The binder covered a patch of the YjcQ protein from Dethiosulfovibrio made of valine-rich strands, the loop joining them and the edge of a nearby helix. This surface offered nonpolar side chains, exposed backbone groups and a few charges. The binder was a 71-residue minibinder that faced it with its third and fourth helices and the loop between them. All structures and binding effects here were computed from models of the interface, and none was measured.

Target sequence: MMKLETKELVLVAIYTEYQKDLPKMESISPDSIGIDPQLFNVAICKLDNEGYIRDAVMVFAGDEAFPVVVRTSKVKITNTGIEYIEGLFEIERSSRRYDKVRKVAEKLVDNVASQVLIGYITQVLAGF

Starting binder sequence: SLTLDEYVEVRQLAFDNGLAAAREYMESQGVSPAIIEFFERMIRAFGDDISDEEFKGKLGNAIKRIEEKAQ

In silico complex, binder last:
């Protein structure tokens, strides 16, 4: 059974949406992938800081280290983020996009914390 | 002290007359400096790219968090 940190669950969602012909990154939200809103915001901030994504809009209260508001509409996964997910899930670079998403779904099937995320991924698969 | 609908009107004031006018109004209404600063950051970050409903939702959640940390 695969155990993922919150930032990895968020990155998987971004990776999955990225596989669509017409990604809508605003579809990735705390509710749509089943993550606590503040943990989601911290995850977005960490992913941006670590170079796995770019172009997140983050708004901070005072001098706090993590944002209290984020917006994902312009988010892009970086090559580093893609390589991280594909390494983690053992996805071949040359695989077809549908097969990449299906492999993510298969690897997550036993992860209880990701049941809403699995629903998100399944909806993406249905749209291929 | 302000309702979320009133913050939407202040957002419109910021669009029409600039952030300084919005800040002056919020100060006159007794809004805390922390909330005023965060409001200004939201205006700078989003401009008019988000709807009134999205603005209220995001601002409301942030105000709750800001007020909880002040206690």
């Amino acid at each position: 059974m695969m155990k993922l940190e919150t930032k990895e669950l968020v990155l998987v969602a971004i990776y999955t949406e990225y596989q669509k012909d017409l990604p809508k990154m605003e579809s990735i939200s705390p509710d749509s992938i089943g993550i606590d809103p503040q943990l989601f915001n911290v995850a977005i901030c960490k992913l941006d800081n670590e170079g796995y994504i770019r172009d997140a809009v983050m708004v901070f209260a005072g001098d706090e280290a993590f944002p209290v508001v984020v917006r994902t509409s312009k988010v892009k996964i970086t090559n580093t983020g893609i390589e991280y997910i594909e390494g983690l899930f053992e996805i071949e670079r040359s695989s077809r996009r549908y097969d990449k998403v299906r492999k993510v779904a298969e690897k997550l099937v036993d992860n209880v914390a990701s049941q809403v995320l699995i629903g998100y991924i399944t909806q993406v698969l249905a749209g291929f | 002290s302000l309702t979320l609908d009133e913050y939407v009107e202040v957002r419109q004031l910021a669009f029409d007359n600039g952030l300084a006018a919005a800040r002056e109004y919020m100060e006159s209404q007794g809004v805390s400096p922390a909330i005023i600063e965060f409001f200004e950051r939201m205006i700078r970050a989003f401009g008019d790219d988000i709807s009134d409903e999205e603005f209220k939702g995001k601002l409301g959640n942030a105000i709750k968090r800001i007020e909880e940390k002040a206690q």

Each mutant was made from, and compared with, the working design, meaning the best binder up to that point.

The R65K mutant's predicted affinity fell below that of the working design. In the binder's fourth helix, Arg65 had formed a salt bridge with target Glu64 and rested against target Val68. Lysine kept the charge but is shorter and lacks the flat guanidinium group, which may have mattered. The mutant could not be placed reliably on the target.

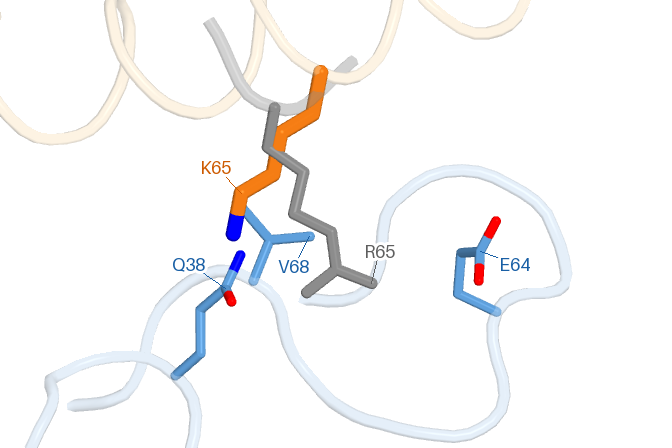
R65K near target Gln38, Glu64 and Val68, with the old side chain in gray, the new one in orange and target residues in blue. The close-ups each come from a single predicted structure, whose polar contacts are dashed; the description keeps to bonds found in a majority of the models.

F38Y worsened modelled binding greatly. Phe38, in the binder's third helix, had lain against target Val59, Phe60, Ala61, Val68 and Val69. No dependable complex emerged with tyrosine, perhaps because this largely nonpolar patch had neither room nor a partner for the added hydroxyl.

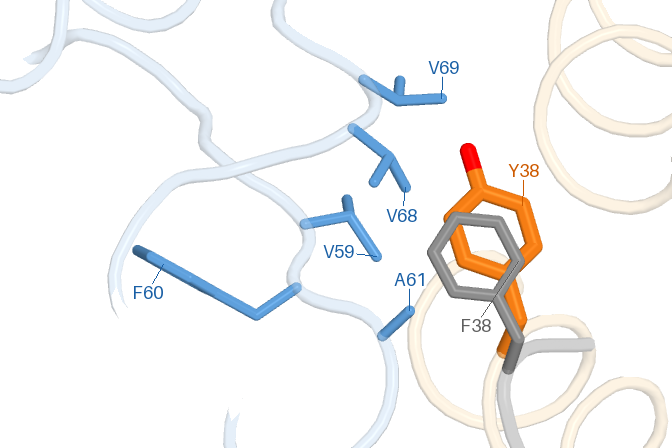
F38Y laid onto the earlier design's pose, with target Val59, Phe60, Ala61, Val68 and Val69.

I50D sharply weakened predicted affinity for the target. Ile50, in the binder's connecting loop, had leaned on target Arg71. Aspartate might seem a natural partner for arginine, but the binding geometry became uncertain, suggesting that nonpolar contact served better here than another charge.

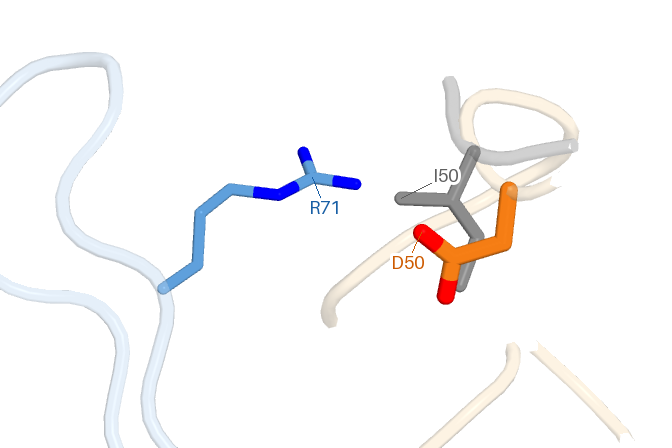
I50D beside target Arg71.

A62I was computed to be unfavorable for binding. Binder Ala62, in the fourth helix, had only grazed target Val68 and Val69. The apparent gap may have been too small for a branched side chain, though the mutant's placement was too doubtful to show this.

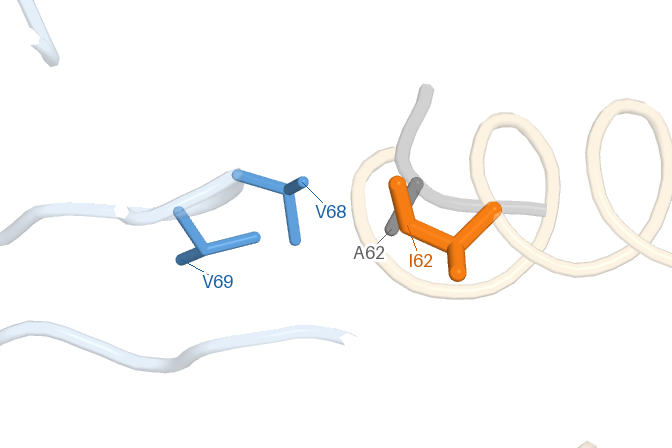
A62I beside target Val68 and Val69.

The binder bearing I66W was predicted to stick far less well than the working design. One turn further along the same helix, Ile66 had met Ala61 in the target's loop. The large indole ring probably did not fit against that loop, and no well-defined complex resulted.

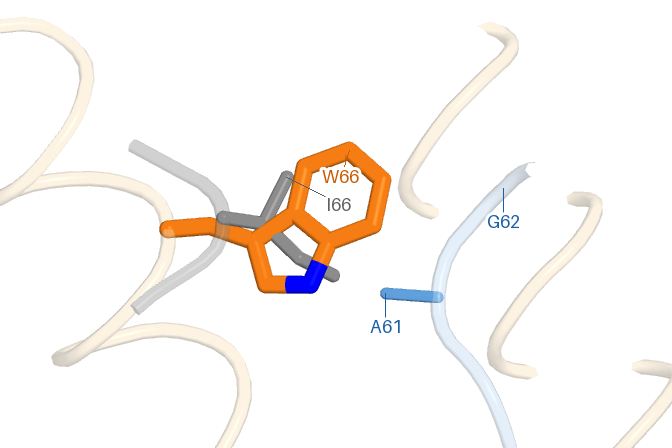
I66W beside target Ala61 and Gly62.

Mutant E54R was modelled as affinity-lowering. Glu54, early in the binder's fourth helix, had formed a salt bridge with target Arg71, whereas arginine made no lasting contact. Binder Asp49 gained a salt bridge to that residue and the binder's Ala45 backbone gained a hydrogen bond to it. However, binder Arg41 lost its packing against target Gly62, and binder Phe46 left target Val57 and Val59. Replacing an opposite charge with a like one apparently unsettled more than the local pair.

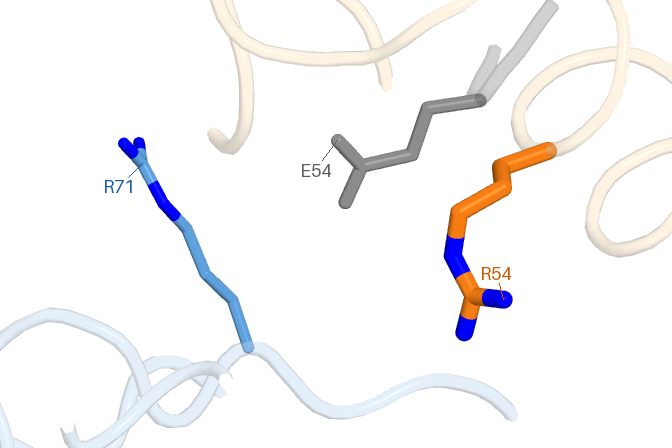
E54R beside target Arg71.

The D49L mutant's expected affinity sank far below the working design's. Asp49, in the binder's loop, had hydrogen-bonded to target Arg71 through its backbone. Leucine has the same backbone groups, so that contact alone did not explain the drop, and the mutant's position was unresolved. The acidic side chain may have supported the loop's shape or complemented the nearby positive charge.

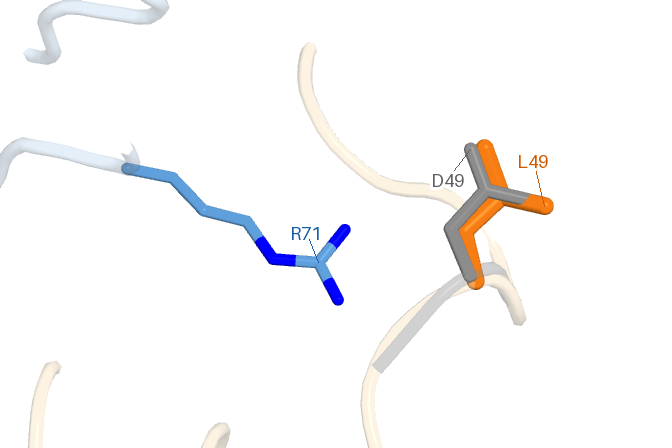
D49L laid onto the earlier design's pose, with target Arg71.

A45I made predicted binding much worse. Ala45, late in the binder's third helix, had just brushed target Val57 and Val59. With isoleucine there was no trustworthy arrangement of the two proteins, plausibly because the extra bulk held the helix off the strand.

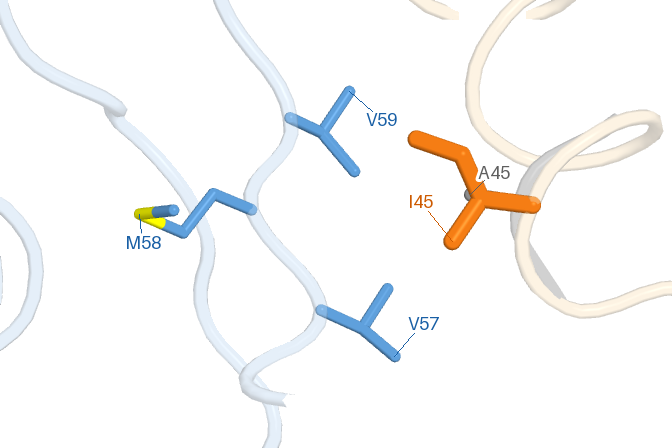
A45I laid onto the earlier design's pose, with target Val57, Met58 and Val59.

F46L improved computed affinity for the target. Phe46, at the end of the binder's third helix, had contacted target Val57, Val59, Val69 and Arg71. Leucine kept only the Arg71 contact, while binder Asp49 gained a salt bridge to that arginine. The smaller side chain may have let the neighboring loop settle more favorably. F46L was carried into the working design.

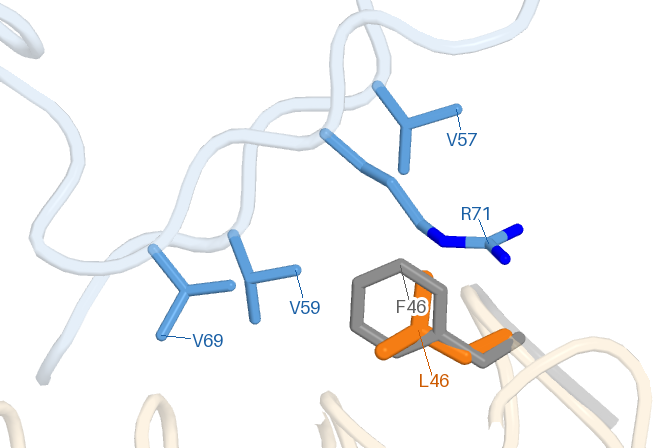
F46L among target Val57, Val59, Val69 and Arg71.

K58F was predicted to be unfavorable for binding. Lys58, in the binder's fourth helix, had lain against target Val69 and hydrogen-bonded to the backbone of target Val70. Phenylalanine preserved the packing but could not donate that bond, a likely cause of the decline. Contacts from binder Met42 to target Val69 and binder Arg65 to target Gln38 also disappeared, as did the binder's Asp49 salt bridge.

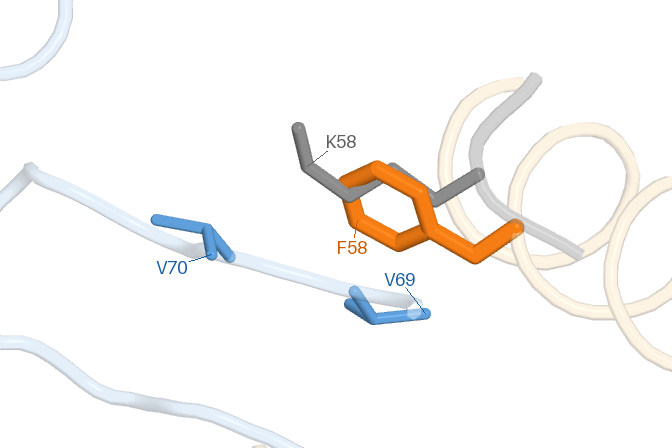
K58F beside target Val69 and Val70.

The binder bearing F38L was expected to stick better than the working design. Leucine only skimmed target Val59 and Val68, giving up the ring's broad contact. Binder Asn61 reached target Pro37, while the binder lost Asp49's backbone bond to target Arg71 and Arg65's salt bridge to target Glu64. These contacts did not readily explain the gain, although a smaller residue may have allowed the helices to seat differently. The working design now carried F38L/F46L.

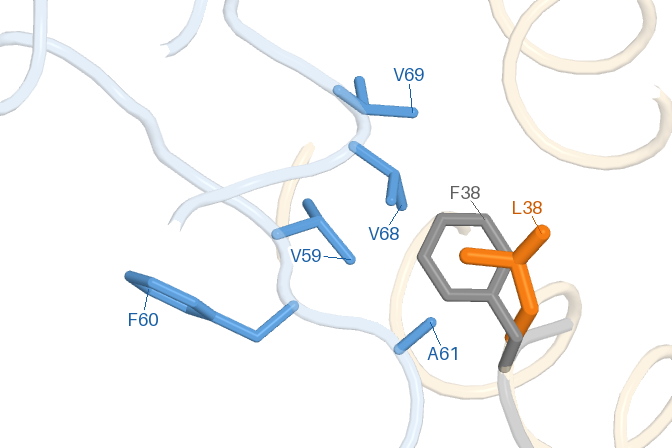
F38L among target Val59, Phe60, Ala61, Val68 and Val69.

Mutant K58F, made on this new background, was modelled as strongly affinity-lowering. The ring kept lysine's contacts with target Val69 and Arg71, but again lost the hydrogen bond to the target's Val70 backbone. Binder Met42 left target Val69, and binder Asn61 left target Pro37. New contacts from binder Arg41 to target Phe60 and from the binder's Asp49 backbone to target Arg71 evidently did not compensate.

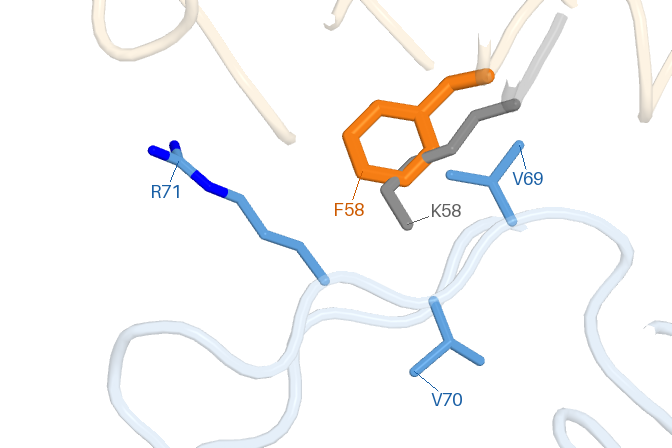
K58F beside target Val69, Val70 and Arg71.

The G60S mutant's predicted affinity stayed about level with the working design's. Neither glycine nor serine at this position in the binder's fourth helix held a contact with the target, which probably explained the tolerance. Binder Leu46 picked up a contact with target Val69, but the mutation was not kept.

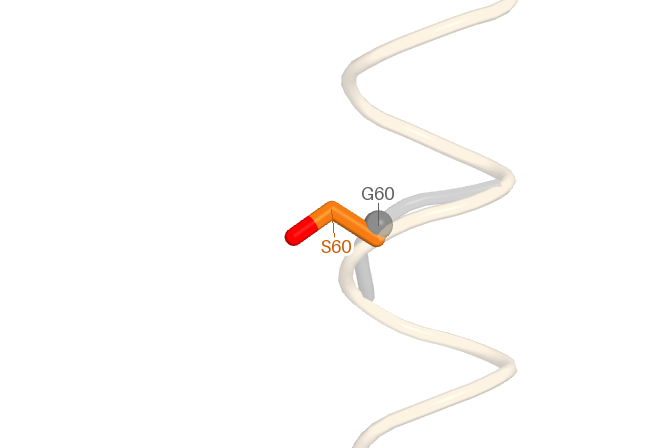
G60S, with no target residue close enough to be drawn.

R41E worsened computed binding severely. From the binder's third helix, Arg41 had hydrogen-bonded to the backbone of target Phe60 and Gly62. Glutamate cannot donate such bonds to backbone carbonyls, and it made only glancing contact with target Val59 and Phe60. Binder Lys58 also lost touch with target Arg71, and binder Asn61 with target Pro37.

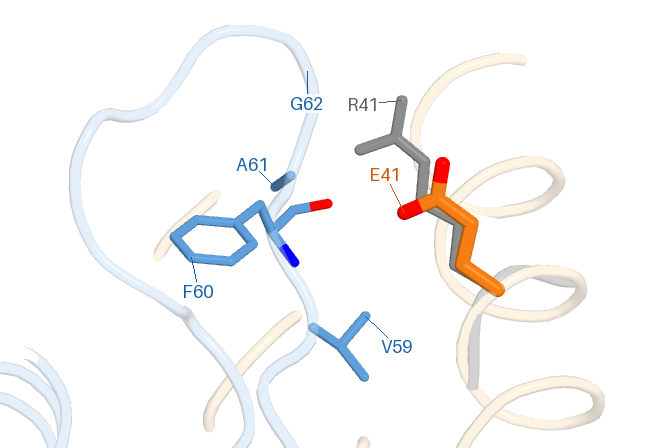
R41E near target Val59, Phe60, Ala61 and Gly62.

R41N greatly weakened predicted affinity for the target. Asparagine can donate hydrogen bonds, but it was probably too short to reach arginine's backbone partners, and it scarcely met target Val59 and Phe60. The binder's Asp49 backbone regained its bond to target Arg71 without rescuing the mutant.

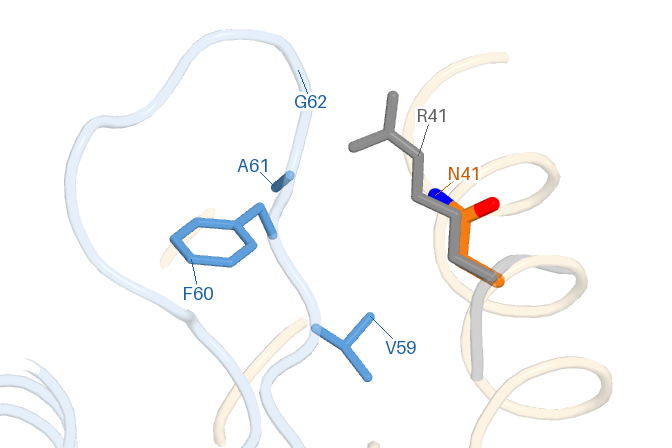
R41N near target Val59, Phe60, Ala61 and Gly62.

L46Y was computed to be highly unfavorable for binding. Binder Leu46 had rested against target Arg71, and with tyrosine the complex could not be modelled with any certainty. Since leucine had also outperformed phenylalanine, an aromatic ring seemed a poorer fit here, with the hydroxyl perhaps adding a further penalty.

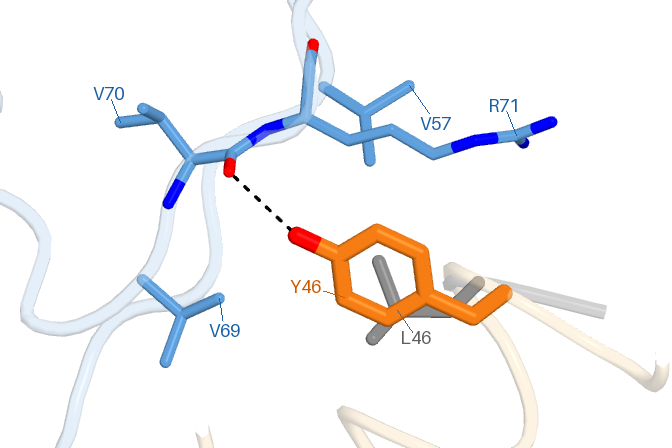
L46Y among target Val57, Val69, Val70 and Arg71.

The binder bearing R41M was expected to stick much less well than the working design. Methionine settled against target Val59 but lost both of arginine's hydrogen bonds, while binder Leu46 gained contact with target Val69 and a backbone bond to target Arg71. Taken with the glutamate and asparagine results, this suggested that the position needed both length and hydrogen-bond donors.

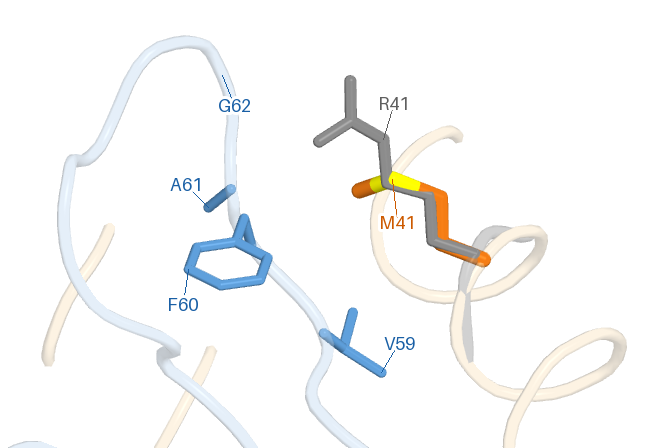
R41M near target Val59, Phe60, Ala61 and Gly62.

Mutant K69H was modelled as strongly affinity-lowering. Near the end of the binder's fourth helix, Lys69 had lain along target Glu64 and formed a salt bridge with it. Histidine, shorter and mostly uncharged at neutral pH, probably could not sustain that pairing, and the binding mode was left in doubt.

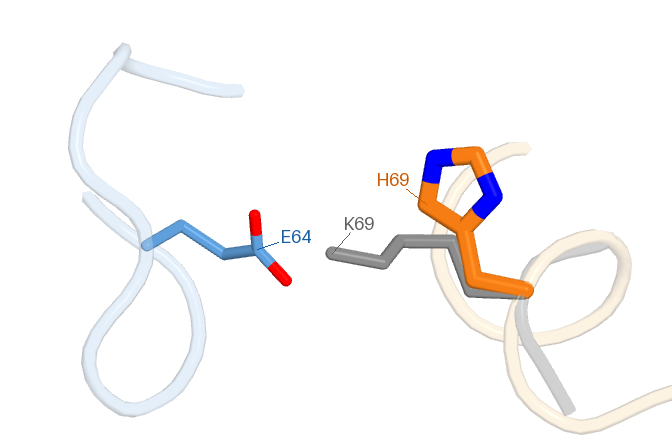
K69H laid onto the earlier design's pose, with target Glu64.

The N61Y mutant's predicted affinity rose above the working design's. Asn61, midway along the binder's fourth helix, had touched target Pro37. Tyrosine kept that contact and added a hydrogen bond to the backbone of target Gln38, probably helped by its longer reach and a ring well suited to lying against proline. Binder Asp49 gained a backbone bond to target Arg71 and a salt bridge to target Lys74, and binder Glu54 gained packing against target Arg71. N61Y was kept.

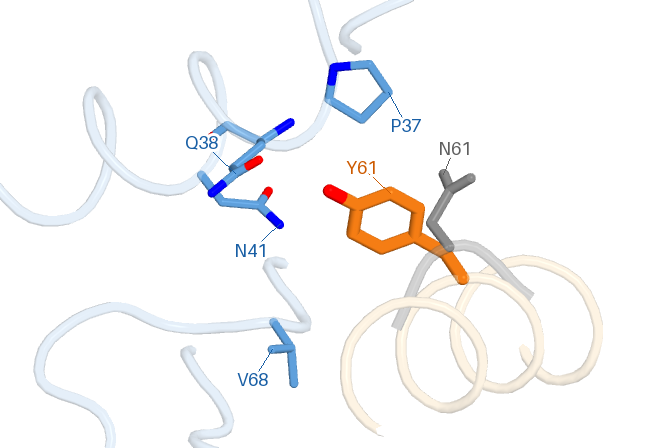
N61Y near target Pro37, Gln38, Asn41 and Val68.

The best design overall was F38L/F46L/N61Y. It was predicted to bind far better than the starting binder, and its interface was modelled with confidence.

Final binder sequence: SLTLDEYVEVRQLAFDNGLAAAREYMESQGVSPAIIELFERMIRALGDDISDEEFKGKLGYAIKRIEEKAQ

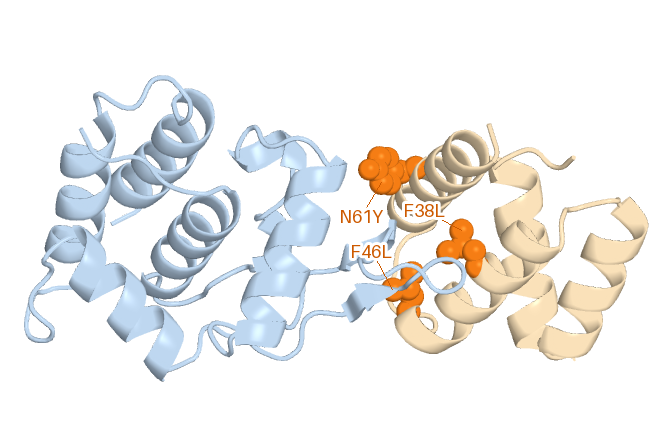
The whole final complex, with the target in pale blue, the binder in pale orange and the side chains changed by F38L/F46L/N61Y as orange spheres.

For this target, the predictions favored side chains able to reach its exposed backbone: binder Arg41 for target Phe60 and Gly62, binder Lys58 for target Val70, and binder Tyr61 for target Gln38. They favored surrounding target Arg71 with the binder's acidic Asp49 and Glu54 and nonpolar Leu46 and Ile50. At the other end, binder Lys69 paired with target Glu64, and arginine was preferred over lysine at binder position 65, where it finally hydrogen-bonded to target Gln38.

Over the target's valine-rich strands, the predictions favored modest nonpolar side chains: leucine at binder positions 38 and 46 and alanine at 45 and 62, alongside the untested Met42. The changes to avoid in the binder were aromatic rings at 38, 46, 58 or 66, extra bulk at 45 or 62, an acid at 50, and removal or reversal of the charges at 41, 49, 54, 58 or 69.